# A nanobody on the helical face of FrhD

A phenylalanine stands out from a helix of FrhD, a bacterial protein associated with coenzyme F420-reducing hydrogenase. With neighbouring leucines it forms a hydrophobic patch edged by polar side chains, and this is where our nanobody is modelled to sit. Nothing here is measured: the structures and the outcomes are all predictions.

Target sequence: MANGFSGYESKTVVVLGIGNVLFGDDGFGPEVIEFLQEKYTVPENVVLINAGCSARSILFDILLSEKKPEKIIIIDAFDIGLKPGKIFEINIDEIPENKIDDFSMHQIPTSNLLKELRDASKIEIKIISCQPENIPETVSMGLSGKISNAIPAVCRLVMKEIKKQPVK

Starting nanobody: QVQLQESGGGLVQAGGSLRLSCAVSGIPAGDYSMYWYRQAPGKQRELVAIILSNDDAGYADSAKGRFTISRDNTKNTVYLQMDNLKPEDTAVYYCNARRGRTGYWGQGTQVTVSS

Numbering runs sequentially along each chain, without an antibody scheme.

At the start, the nanobody's Leu47, Ile50 and Leu52 cover the patch formed by target Phe60, Leu63, Leu64 and Leu113. Binder Ser33 and Tyr35 hydrogen-bond to target Glu116, while binder Asp56 pairs with target Arg56. Each round begins from the best design so far and is judged against it.

## CDR1 and the base of CDR3

Round 1 swaps M34I in CDR1, and the binder is predicted to be a stronger hit than the starting design. Neither side chain makes steady contact with the target. This position usually points into the nanobody core, so the branched isoleucine may adjust how its neighbours Ser33 and Tyr35 are presented. Binder Asp56 stops packing against target Arg56 but keeps the salt bridge, which hardly explains the gain. Ile34 is carried forward.

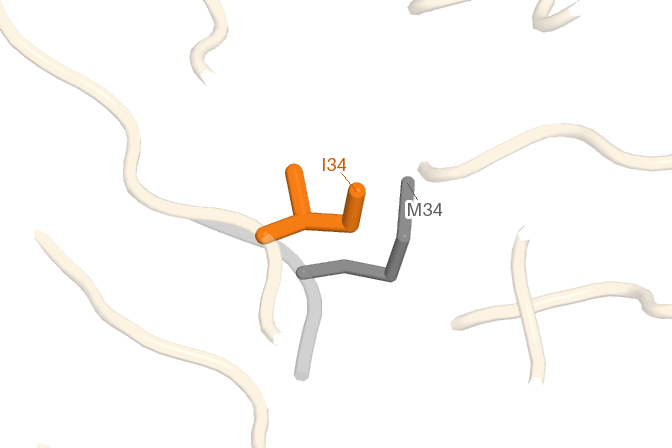
M34I, with the old side chain in gray and the new in orange; target residues, blue in other close-ups, are too distant to be drawn. The close-ups each come from a single predicted structure, whose polar contacts are dashed; the text goes by what most predictions agree on, which may be fewer bonds.

Should R98A be adopted in round 2, the target is expected to be held far more weakly. Arg98, in CDR3, only grazes target Ala120, yet with alanine the nanobody has no reliable placement. So slight a contact doesn't account for the loss; perhaps the long side chain also supports the loop. Arg98 stays.

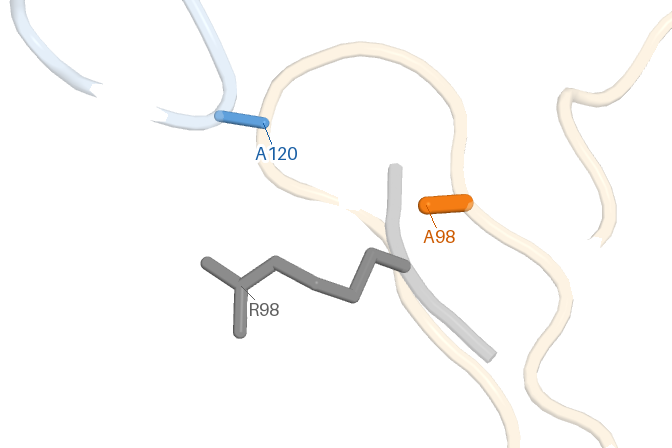
R98A beside target Ala120.

## CDR2 around the target's Phe60

Round 3 tries A57M, which on this prediction would make binding weaker. Ala57 hydrogen-bonds through its backbone to target Arg56, whereas methionine loses that bond and merely brushes Arg56 and Phe60. The larger side chain probably nudges the backbone out of position, and the swap is dropped.

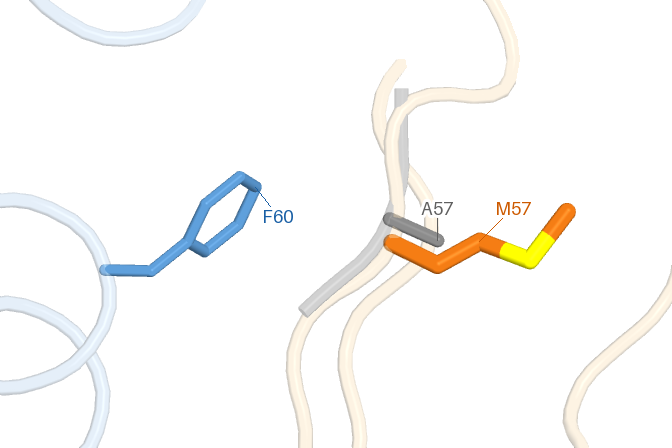
A57M beside target Phe60.

With D56L, in round 4, the binder is modelled as a far weaker hit than the best design so far. Asp56 forms a salt bridge with target Arg56 while resting against Phe60; the leucine variant has no dependable pose. Leucine might suit the ring, but it cannot answer the arginine's charge, which is the likely trouble. Asp56 is retained.

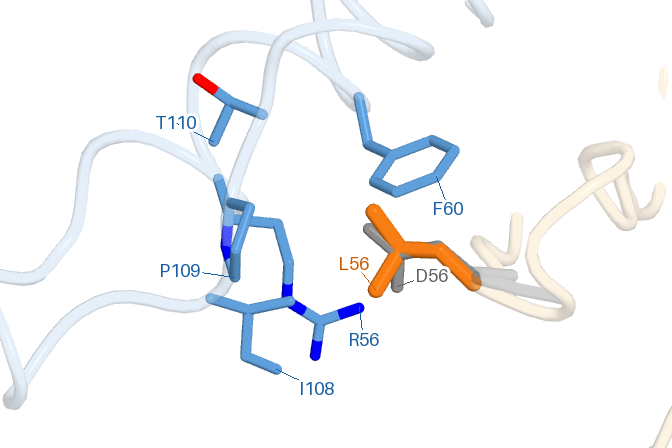
D56L with target Arg56, Phe60 and Ile108 to Thr110.

Should round 5's G58S be adopted, the predicted hold on the target will be far weaker. Gly58 lies just within reach of target Phe60 and Leu64, and with serine the complex becomes uncertain. There may be little room for a side chain here, or the hydroxyl may sit badly on a nonpolar surface. Glycine stays.

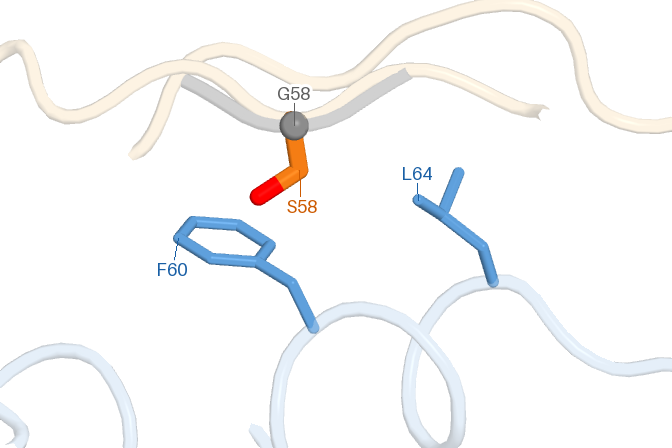
G58S laid onto the earlier design's pose, with target Phe60 and Leu64.

Round 6 puts G58D at the same spot, and by the calculation this would make binding far weaker. Glycine's light contact with target Phe60 and Leu64 again gives way to an unsettled model. Burying a carboxylate would be costly, but since neutral serine also suffers, crowding or polarity is a better inference than charge alone. The swap is discarded.

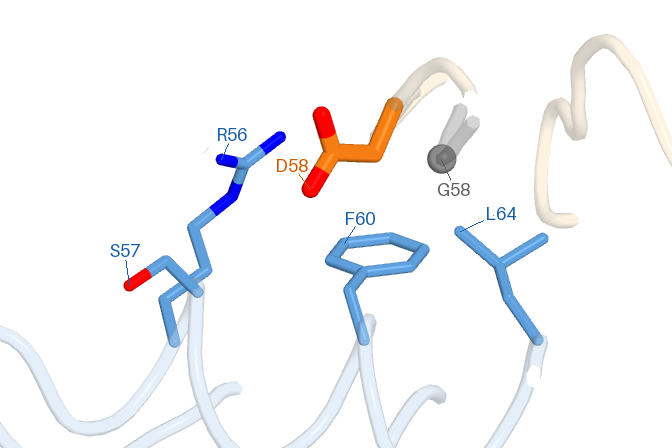
G58D with target Arg56, Ser57, Phe60 and Leu64.

In round 7, the binder with L52W is predicted to be a far weaker hit. Leu52 nests among target Phe60, Asn112, Leu113 and Glu116, in the middle of the site. With tryptophan no convincing arrangement emerges, presumably because the indole overfills a space that leucine fits. Leu52 remains.

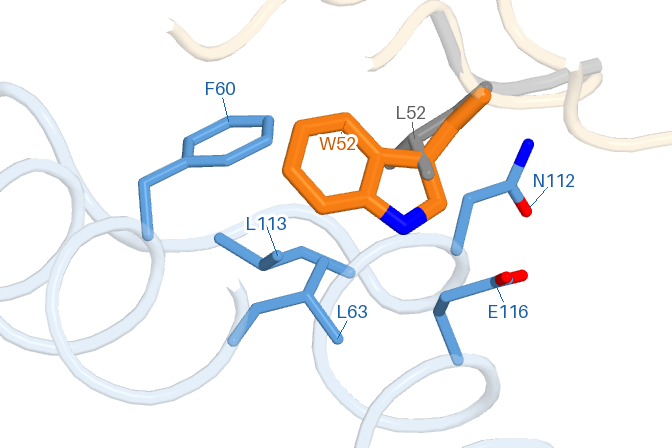
L52W laid onto the earlier design's pose, among target Phe60, Leu63, Asn112, Leu113 and Glu116.

If D56W is adopted in round 8, the target is expected to be held far more weakly. Aspartate's contacts with target Arg56 and Phe60 are traded for a binder that cannot be placed with confidence. An aliphatic and an aromatic replacement have now both fared badly, suggesting that the charge pair matters more than extra hydrophobic surface. Asp56 is kept.

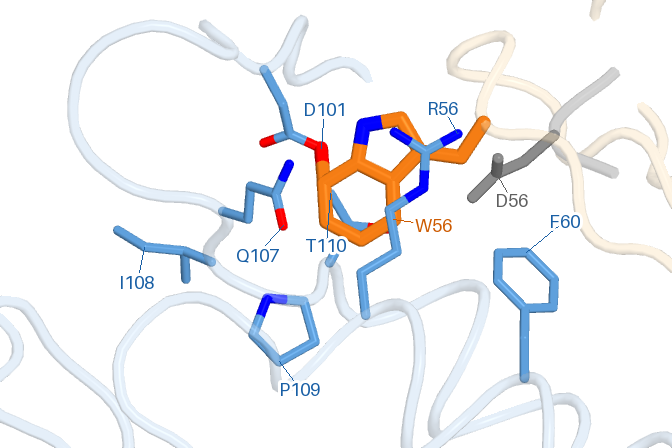
D56W with nearby target residues, including Arg56, Phe60, Asp101 and Gln107.

Round 9 makes the swap N54D, which on this prediction would make binding stronger. Asn54 simply packs against target Asn112; aspartate keeps that packing and adds a hydrogen bond. The side chains are nearly the same shape, but a carboxylate is the better acceptor for the target's amide, a plausible source of the gain. Asp54 joins Ile34 in the best design so far.

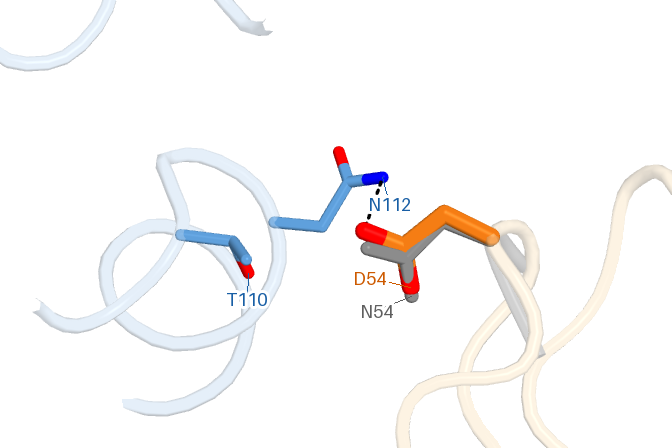
N54D beside target Thr110 and Asn112.

## CDR3 and the other loops along the Asn112 to Ala120 helix

The binder with G100N, in round 10, is computed to be a weaker hit. In this CDR3 position, glycine and asparagine alike only skim target Asp119 and Ala120, so the contacts leave the result unexplained. The loop may prefer a backbone conformation that comes easily to glycine, which stays.

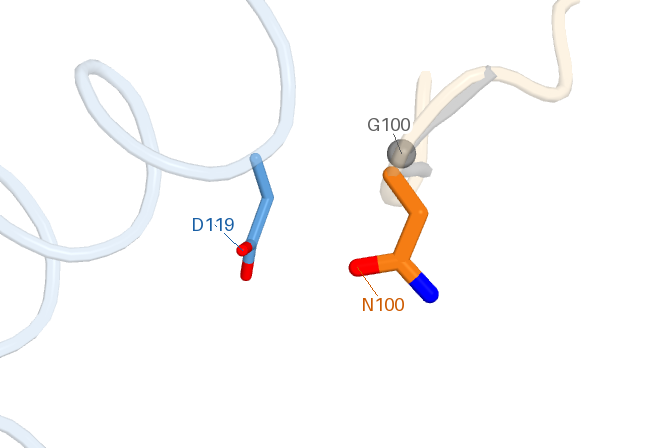
G100N beside target Asp119.

Should A29S, R101T and G103A be adopted together in round 11, the target is predicted to be held more tightly. Binder Arg101 lies against target Lys122, positive beside positive; threonine removes that pairing and packs against target Asp119. Positions 29 and 103 make no steady target contact before or after.

Elsewhere, binder Arg98 gains a hydrogen bond to the backbone of target Ala120, and binder Leu52 loses its packing with target Asn112. Target Asp61 loses both its salt bridge to binder Lys64 and its unfavorable closeness to the binder's own Asp61. Relief of repulsion is an attractive explanation, but no swap is tested alone, so none can take the credit. All three are carried forward.

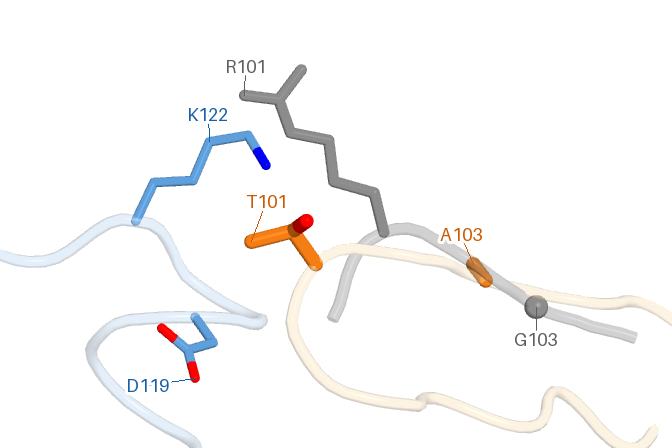
R101T and G103A with target Asp119 and Lys122.

Round 12 returns to CDR2 with D54W, which in the model would make binding far weaker. Tryptophan spreads over target Lys99, Asn112 and Leu113 but gives up aspartate's hydrogen bond to Asn112. Binder Leu52 also loses target Leu113, binder Ala57 loses its bond to target Arg56, and binder Glu46 approaches the like-charged target Glu66. The bulky ring seems to make its own contacts by unseating others. Asp54 stays.

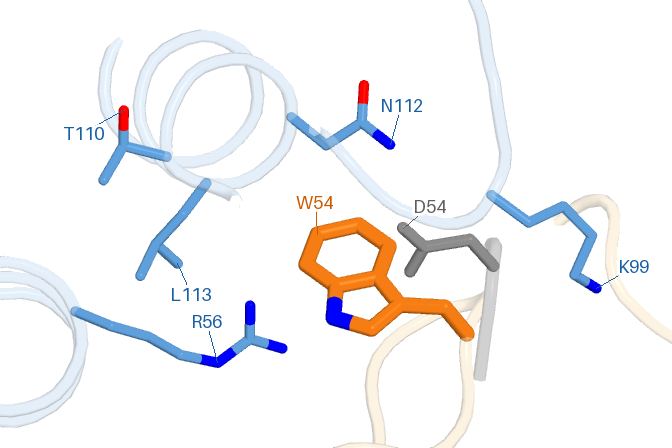
D54W among target Arg56, Lys99, Thr110, Asn112 and Leu113.

With P28I, D31L and D54N, round 13's binder is predicted to be a weaker hit. Neither CDR1 position, 28 or 31, engages the target steadily in either form. Asn54 still packs against target Asn112 but lacks the hydrogen bond. Binder Leu52 regains contact with Asn112, while binder Arg98 loses its bond to target Ala120. The decline agrees with round 9, though the CDR1 swaps may contribute, and none of the three is kept.

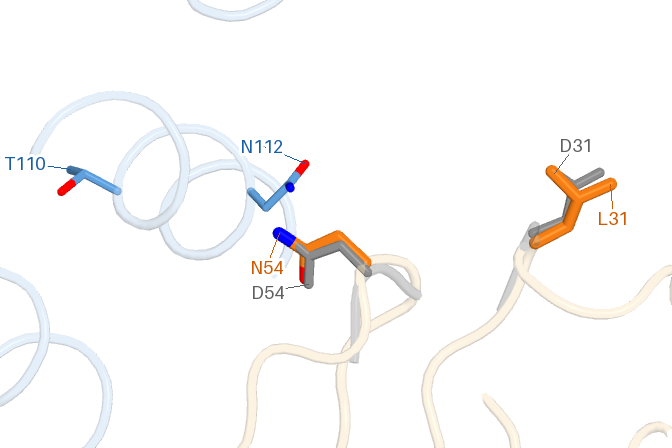
D54N and D31L, with target Thr110 and Asn112.

Should G100P be adopted in round 14, the modelled hold on the target will be far weaker. Proline loses glycine's faint contact with target Asp119 and Ala120. Its neighbours let go too: Arg98 of the Ala120 backbone, and Thr101 of Asp119. The salt bridge from binder Lys64 to target Asp61 returns without making up the difference. As with asparagine, I suspect the loop needs glycine's backbone freedom, and Gly100 remains.

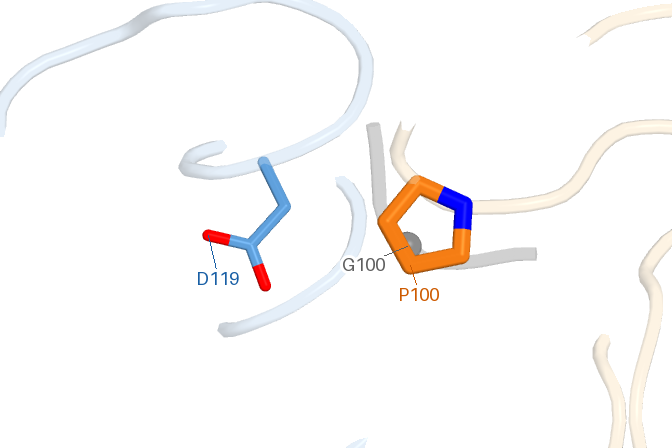
G100P beside target Asp119.

Round 15 combines I50L, L52F and D54Y, which on this prediction would make binding far weaker. Beforehand, Ile50 covers target Leu63 and Leu64, Leu52 meets target Phe60, Leu113 and Glu116, and Asp54 bonds to target Asn112. Afterwards there is no trustworthy pose to inspect. Crowding by the aromatic rings would fit the tryptophan results at 52 and 54, but the swaps cannot be separated. All are dropped.

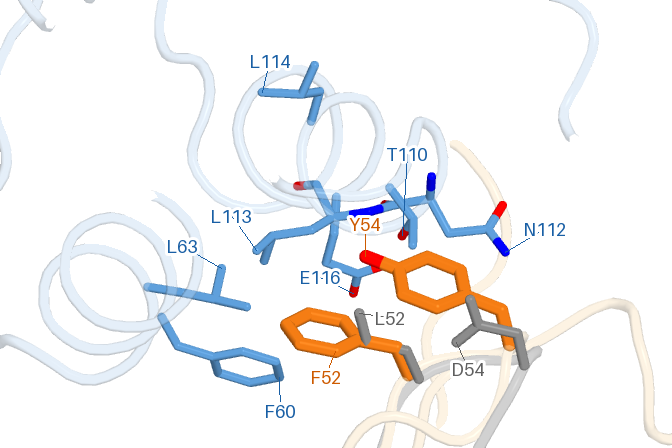
L52F and D54Y laid onto the earlier design's pose, with target residues including Phe60, Asn112, Leu113 and Glu116.

## The interface as a whole

The best design overall comes from round 11 and carries A29S, M34I, N54D, R101T and G103A. It is predicted to be a far better binder than the start, and its interface is modelled with confidence.

Final nanobody: QVQLQESGGGLVQAGGSLRLSCAVSGIPSGDYSIYWYRQAPGKQRELVAIILSDDDAGYADSAKGRFTISRDNTKNTVYLQMDNLKPEDTAVYYCNARRGTTAYWGQGTQVTVSS

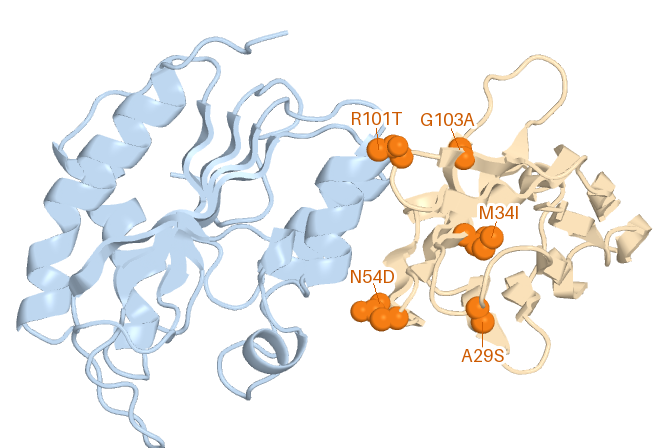
The final complex, with the target in pale blue, the binder in pale orange and the side chains that differ from the start as orange spheres.

The predictions favor medium-sized aliphatic side chains over the target's Phe60 and leucine patch: binder Leu47, Ile50 and Leu52, though only Leu52 is probed alone. Around them they favor matched polar partners, with Asp56 for target Arg56 and Asp54 for target Asn112. The hydroxyls of Ser33 and Tyr35, never varied, serve target Glu116. Small residues do best at binder 57 and 58, where alanine preserves the backbone bond to Arg56 and glycine lies close to the patch.

In CDR3, the models prefer Arg98 reaching the backbone of target Ala120, a flexible Gly100 and, less certainly, a neutral residue at 101 in place of a positive charge near target Lys122. They argue against aromatic bulk at 52 or 54, polar side chains at 58, and trading Asp56's salt bridge for hydrophobic surface.